Engineer: The target is protein-N(pi)-phosphohistidine--D-fructose phosphotransferase from Vibrionaceae, possibly a single domain of it.

Target sequence: MKVVAITACHTGIAHCYMAADRLVEAARTLNIQIKVETQGAMGIENKISEREFDSADHILLATEITPSESDRYAGKTLTITSVQEAINHPIALLKKFK

Starting minibinder: SSEAAREARKLREMVEATEAEVEANADDEDLVKTARRILREAEEKLRRIVRRLGRPSREEREAIERAEAALRRFERLLDRLERELAS

Predicted structure:
Amino acid sequence: MKVVAITACHTGIAHCYMAADRLVEAARTLNIQIKVETQGAMGIENKISEREFDSADHILLATEITPSESDRYAGKTLTITSVQEAINHPIALLKKFK
Amino acid sequence: SSEAAREARKLREMVEATEAEVEANADDEDLVKTARRILREAEEKLRRIVRRLGRPSREEREAIERAEAALRRFERLLDRLERELAS
């Protein structure tokens, strides 16, 4: 099972980086393949390609803001949550996909 | 136009916003560790901006100096918080 996720923050980016780390750690525990893109004032990091969005089984947005370059997943089914939920309950979030 | 000056100003703004975020959550050890990584990445990004410039304009020099100052303030905060969390 492949999951792609975006964390996006408008102001400081520490929580978005922490959310990304927590999602990667949880996916490893659940034996889920994941790629996590971070968007913030440093720009887009670990960017998910349109092909990667197309091949993913699930798309997770863990965001404070609407992510940039959303055309990459236009028309696709999204799971949307907060950055704080991804920090506090990453295993519960990813278990919903199993 | 001065893309390097814009990049340095965006970097400074991110550093300042992240510093405020961390200060508001100063007892969260995992957040402080994440912030240290962000500081290292921001320092490396600023070094790359400086290396791309042969001879910076006045505007570029000012933007770089302000970003450097913001990085030093953020580092001092993290140094203090890491000491407090270790005690």

Analyst: Every structure and binding effect here is a computer prediction, not a measurement.

Engineer: Gain, loss or no change from mutating the binder's glutamate 21 to arginine?

Analyst: A large predicted loss. Glu21, in the first helix, hydrogen-bonds to the backbone of target Ile13, Ala14 and His15, and also to the His15 side chain. With arginine, no reliable complex emerges. Backbone NH groups at the start of a helix suit a carboxylate, and a long, positive side chain probably cannot substitute.

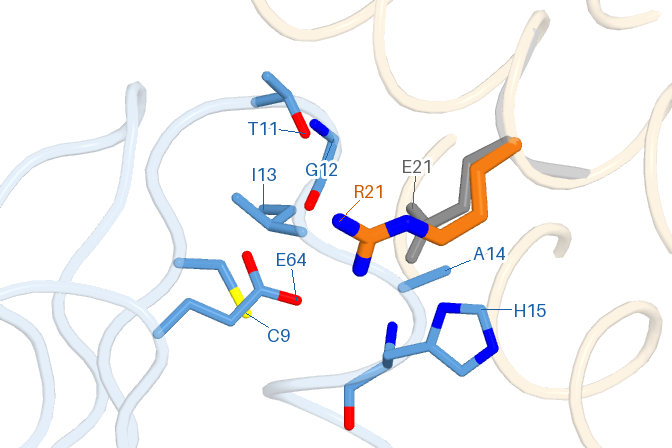
Glutamate 21 to arginine, overlaid on the parent's pose near target Ile13, Ala14 and His15, with the old side chain gray, the new one orange and target residues blue. In every panel, a dashed line is a polar contact in that particular model; a bond that most other predictions lack is treated as absent in the text.

Engineer: Is alanine 17 to glycine likely to make the binder stickier?

Analyst: Yes, likely much stickier, and this becomes the parent sequence. Ala17, in the first helix, rests on target Thr11, whereas glycine only grazes Thr11 and Gly12. Binder Met14 also loses contact with target Ala41, and binder Thr34 with target Met18. Fewer contacts don't explain a gain, though removing the methyl group may relieve crowding against the target's loop.

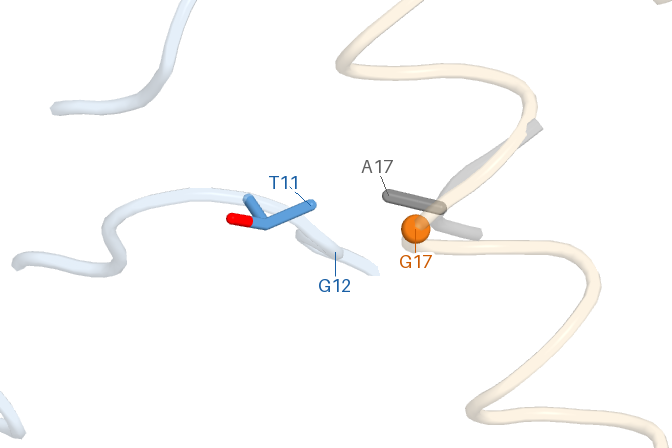
Alanine 17 to glycine beside target Thr11 and Gly12.

Engineer: Which way does affinity shift with isoleucine 38 to valine plus glutamate 68 to arginine?

Analyst: Downward; it likely drops sharply, and the binder's placement becomes uncertain. Ile38, in the second helix, sits against target Ile13, Ala14 and Tyr17, while Glu68, in the third, has no consistent target contact. Trimming a hydrophobic contact and reversing a charge could each matter, and this step can't separate them.

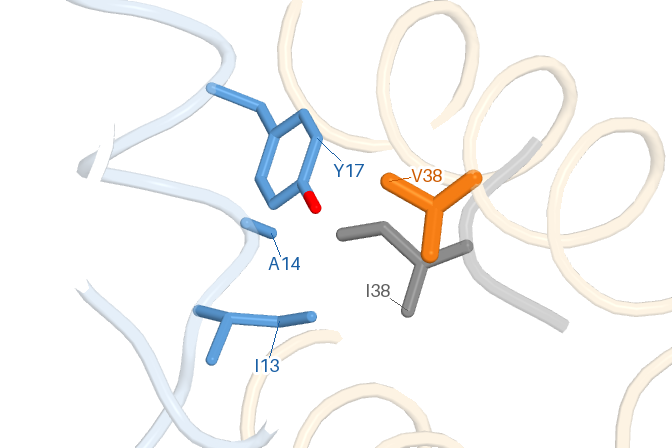
Isoleucine 38 to valine beside target Ile13, Ala14 and Tyr17.

Engineer: Does glutamate 21 to aspartate, with valine 22 to alanine, improve or worsen binding?

Analyst: It is predicted to worsen it greatly, leaving no dependable binding arrangement. Aspartate keeps the charge but is a carbon shorter, so it may not reach the target backbone. Neighboring Val22 only brushes target Ala14, though its replacement could contribute.

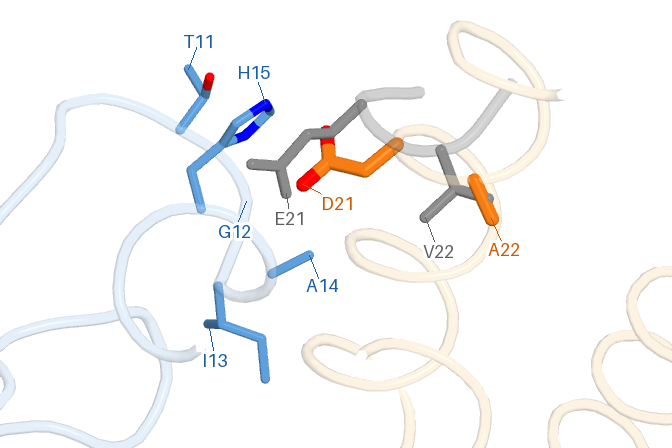
Glutamate 21 to aspartate and valine 22 to alanine near target Ile13, Ala14 and His15.

Engineer: Is arginine 37 to phenylalanine a gain, a loss or no change?

Analyst: A large computed loss. Arg37, in the second helix, forms a salt bridge with target Asp21, and the mutant has no trustworthy pose. A neutral ring cannot pair with that carboxylate, which suggests the positive charge matters.

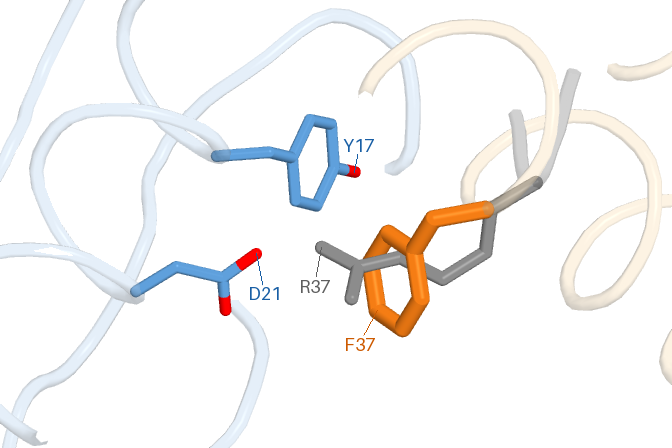
Arginine 37 to phenylalanine near target Tyr17 and Asp21.

Engineer: Should asparagine 25 to tyrosine and leucine 53 to isoleucine make it stickier?

Analyst: Yes, likely stickier, and both enter the parent sequence. Asn25, in the loop after the first helix, hardly reaches target His15, while tyrosine lies against it. Position 53, in the second helix, makes no lasting target contact either way. The ring's extra surface is a plausible cause, but neither mutation is tested alone.

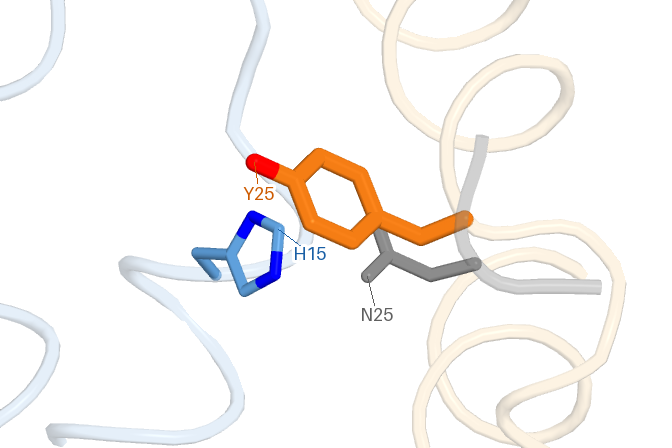
Asparagine 25 to tyrosine beside target His15.

Engineer: Predict the shift in affinity from threonine 18 to leucine with isoleucine 38 to phenylalanine.

Analyst: Steeply downward, with no convincing complex predicted. Thr18, in the first helix, hydrogen-bonds to the backbone of target Ile13, which leucine's side chain cannot do. Phenylalanine may also be too bulky where Ile38 meets target Ile13, Ala14 and Tyr17. Either could be responsible.

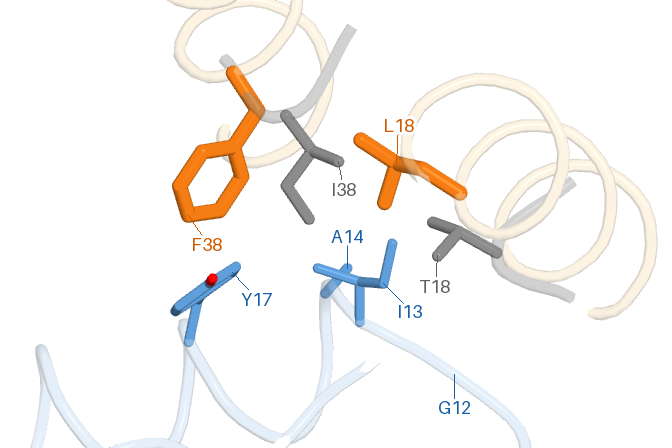
Threonine 18 to leucine and isoleucine 38 to phenylalanine near target Ile13, Ala14 and Tyr17.

Engineer: Can you tell me whether isoleucine 38 to valine, by itself, improves or worsens binding?

Analyst: It worsens predicted binding, so Ile38 stays. Valine touches the same target residues. Binder Arg37 gains packing against target Tyr17 and binder Glu41 a hydrogen bond to it, while binder Glu13 loses contact with target Ala41. These mixed changes don't explain the drop, though valine may fill the space less fully.

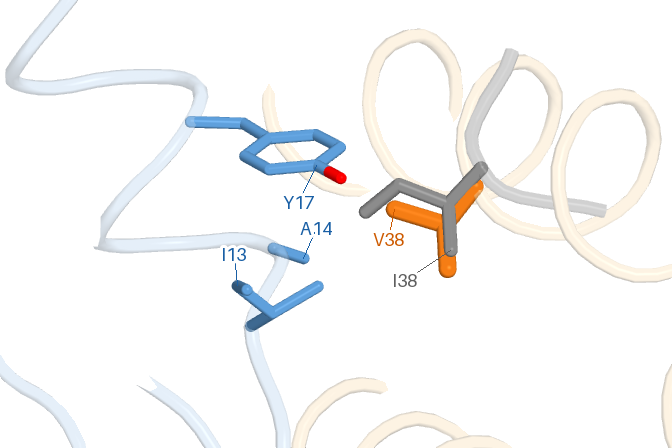
Isoleucine 38 to valine against target Ile13, Ala14 and Tyr17.

Engineer: Gain, loss or no change from threonine 18 to histidine and threonine 34 to methionine?

Analyst: A heavy predicted loss, without a well-defined pose. Histidine replaces the hydroxyl that meets the target's Ile13 backbone with a ring. Thr34, in the second helix, nestles against target Ala14 and Tyr17. Both sites may lack room for larger side chains, but the blame can't be divided.

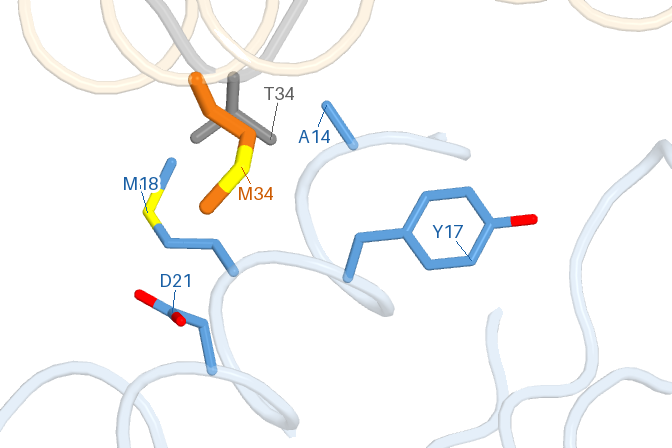
Threonine 34 to methionine among target Ala14, Tyr17, Met18 and Asp21.

Engineer: Are arginine 37 to tryptophan and isoleucine 38 to methionine likely to make it stickier?

Analyst: No, likely far less sticky, and the model cannot place the binder reliably. Tryptophan gives up the charge facing target Asp21, as phenylalanine does. Methionine replaces a compact, branched contact with a flexible chain, which may add to the cost.

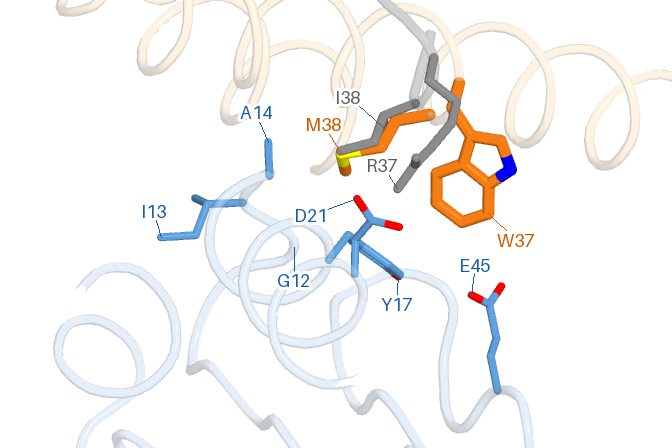
Arginine 37 to tryptophan and isoleucine 38 to methionine near target Ile13, Tyr17 and Asp21.

Engineer: Where does affinity go with arginine 37 to alanine and glutamate 41 to glutamine?

Analyst: Likely far downward, with the docking left unresolved. Glu41, in the second helix, only skims target Tyr17 in this parent. Alanine cannot form the salt bridge to target Asp21. Small and large replacements for Arg37 thus fare alike, pointing to the missing charge, although glutamine may contribute here.

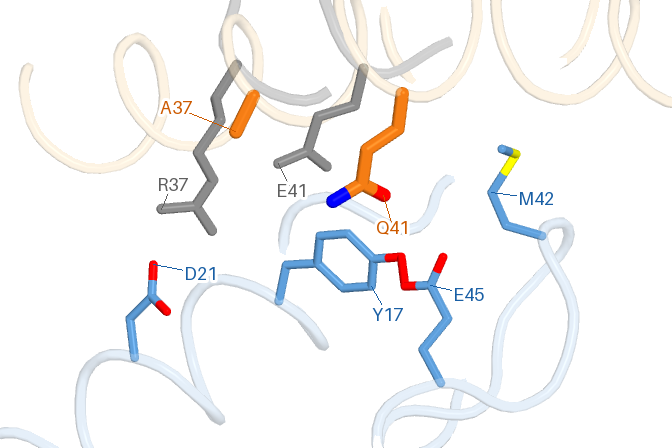
Arginine 37 to alanine and glutamate 41 to glutamine near target Tyr17, Asp21 and Glu45.

Engineer: Does alanine 26 to proline, together with isoleucine 38 to valine, improve or worsen binding?

Analyst: It improves predicted binding, and both join the parent sequence. Loop position 26 has no regular target contact before or after. Val38 keeps its partners, and the shifts at binder Arg37, Glu41 and Glu13 recur, with Glu41 now also near the like-charged target Glu45. Since valine alone is a loss in the same parent, proline appears to make the difference, perhaps by stiffening the loop that carries Tyr25.

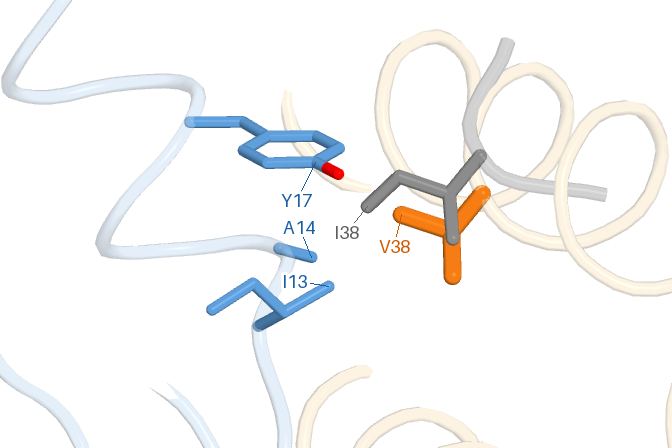
Isoleucine 38 to valine next to target Ile13, Ala14 and Tyr17.

Engineer: What about glutamate 21 to aspartate with leucine 31 to histidine: gain, loss or no change?

Analyst: A large modelled loss, and no credible pose. Aspartate again shortens the side chain that reaches the target backbone. Leu31, in the second helix, covers target Ala14, His15 and Met18, a largely nonpolar patch that may suit histidine poorly. Neither effect is isolated.

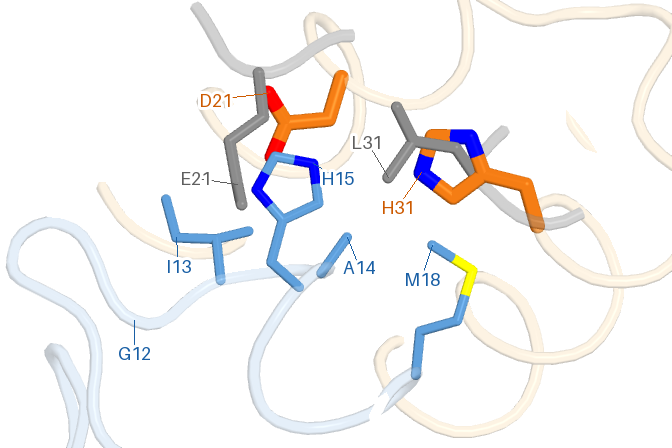
Glutamate 21 to aspartate and leucine 31 to histidine near target Ala14, His15 and Met18.

Engineer: Is glutamate 41 to alanine likely to make the binder stickier?

Analyst: No, likely much less sticky. Alanine touches target Met42 and removes the charge near target Glu45, but forfeits the hydrogen bond to target Tyr17. Binder Arg37 also leaves Tyr17, and binder Lys45 trades its salt bridge with target Glu45 for contact with Met42. Binder Met14 regains target Ala41. Glu41 seems to organize polar contacts worth more than this added packing.

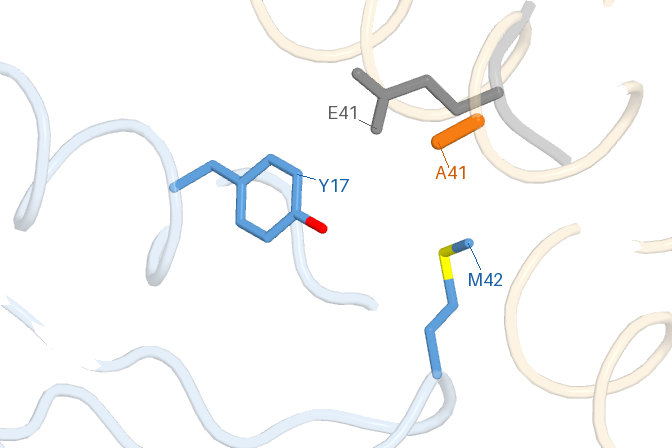
Glutamate 41 to alanine near target Tyr17 and Met42.

Engineer: Predict the direction for glutamate 13 to aspartate plus aspartate 28 to glycine.

Analyst: Downward; affinity likely drops. Glu13, in the first helix, leans on target Thr11, which aspartate scarcely reaches. Loop residue Asp28 has a faint contact with target Met18 that glycine lacks, and binder Val38 loses target Ala14. Thinner packing or a looser loop could account for it.

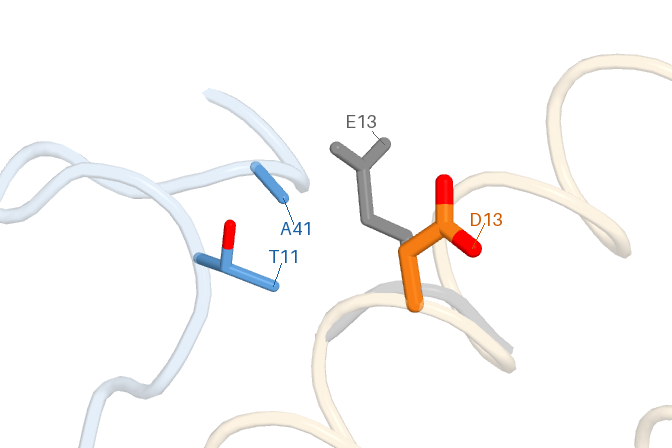
Glutamate 13 to aspartate near target Thr11 and Ala41.

Engineer: Do glycine 17 to glutamine and glutamate 21 to tyrosine improve or worsen binding?

Analyst: They are expected to worsen it severely, and no clear pose remains. Glutamine adds bulk beside target Thr11 and Gly12, where even alanine does worse than glycine. Tyrosine removes the carboxylate that grips the target backbone. Either might suffice.

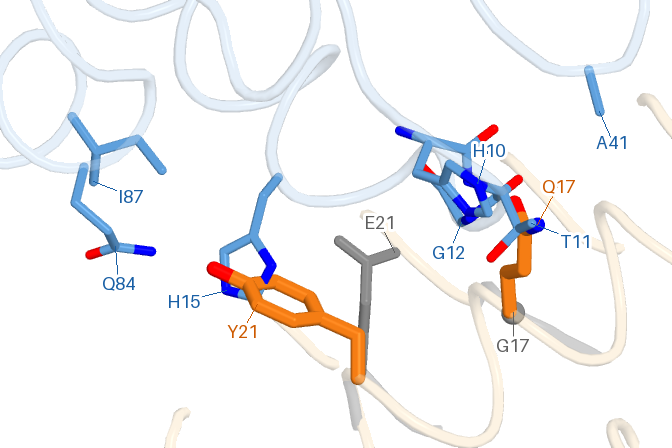
Glycine 17 to glutamine and glutamate 21 to tyrosine, overlaid on the parent's pose near target Thr11, Gly12 and His15.

Engineer: Gain, loss or no change from threonine 18 to methionine?

Analyst: A large predicted loss, with the binder's position in doubt. In this parent, Thr18 bonds to the target's Ile13 backbone and presses against Ala14. Methionine is longer and has no hydroxyl. As a lone mutation, it supports what leucine and histidine suggest: the site needs a small hydrogen-bonding side chain.

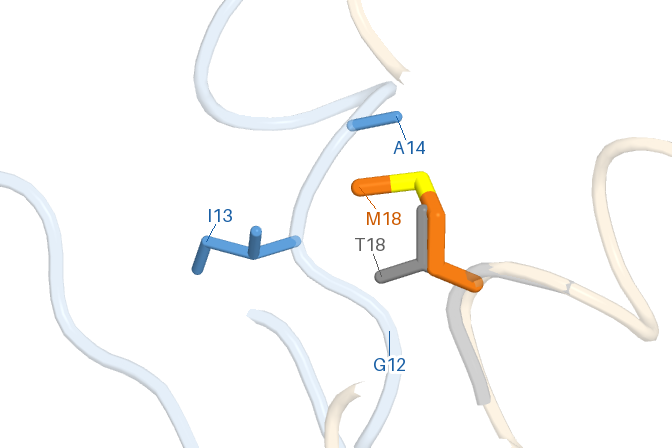
Threonine 18 to methionine, overlaid on the parent's pose near target Gly12, Ile13 and Ala14.

Engineer: Which design comes out best?

Analyst: The parent sequence carrying Gly17, Tyr25, Pro26, Val38 and Ile53. It is predicted to bind far better than the start, with a confidently modelled interface.

Its sequence: SSEAAREARKLREMVEGTEAEVEAYPDDEDLVKTARRVLREAEEKLRRIVRRIGRPSREEREAIERAEAALRRFERLLDRLERELAS

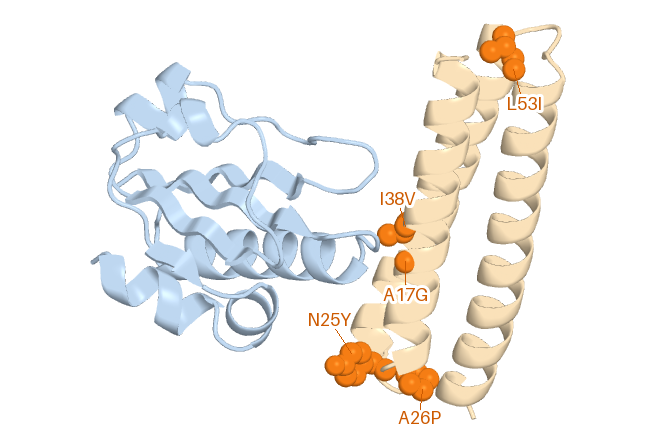
The whole final complex, with the target pale blue, the binder pale orange and side chains that differ from the start as orange spheres.

Engineer: So what does this target want from a binder?

Analyst: The predictions favor precise polar contacts to the target's backbone from Ile13 to His15, supplied by binder Glu21 and Thr18, with glycine at binder position 17 beside the target's loop. Binder Leu31, Thr34 and Val38 cover the patch formed by target Ile13, Ala14, Tyr17 and Met18, though valine beats isoleucine only alongside Pro26.

Around that core, they favor binder Arg37 facing target Asp21, binder Glu41 bonding to target Tyr17, and probably an aromatic ring at binder position 25 against target His15. Binder Asp30 and Lys45 pair with target Arg22 and Glu45, but neither is tested by mutation.

They argue against replacing Glu21, enlarging positions 17 and 18, removing the charge at 37, or stripping Glu41 down to alanine. Larger side chains at 34 and 38 and histidine at 31 also look risky, though that evidence comes only from paired mutations.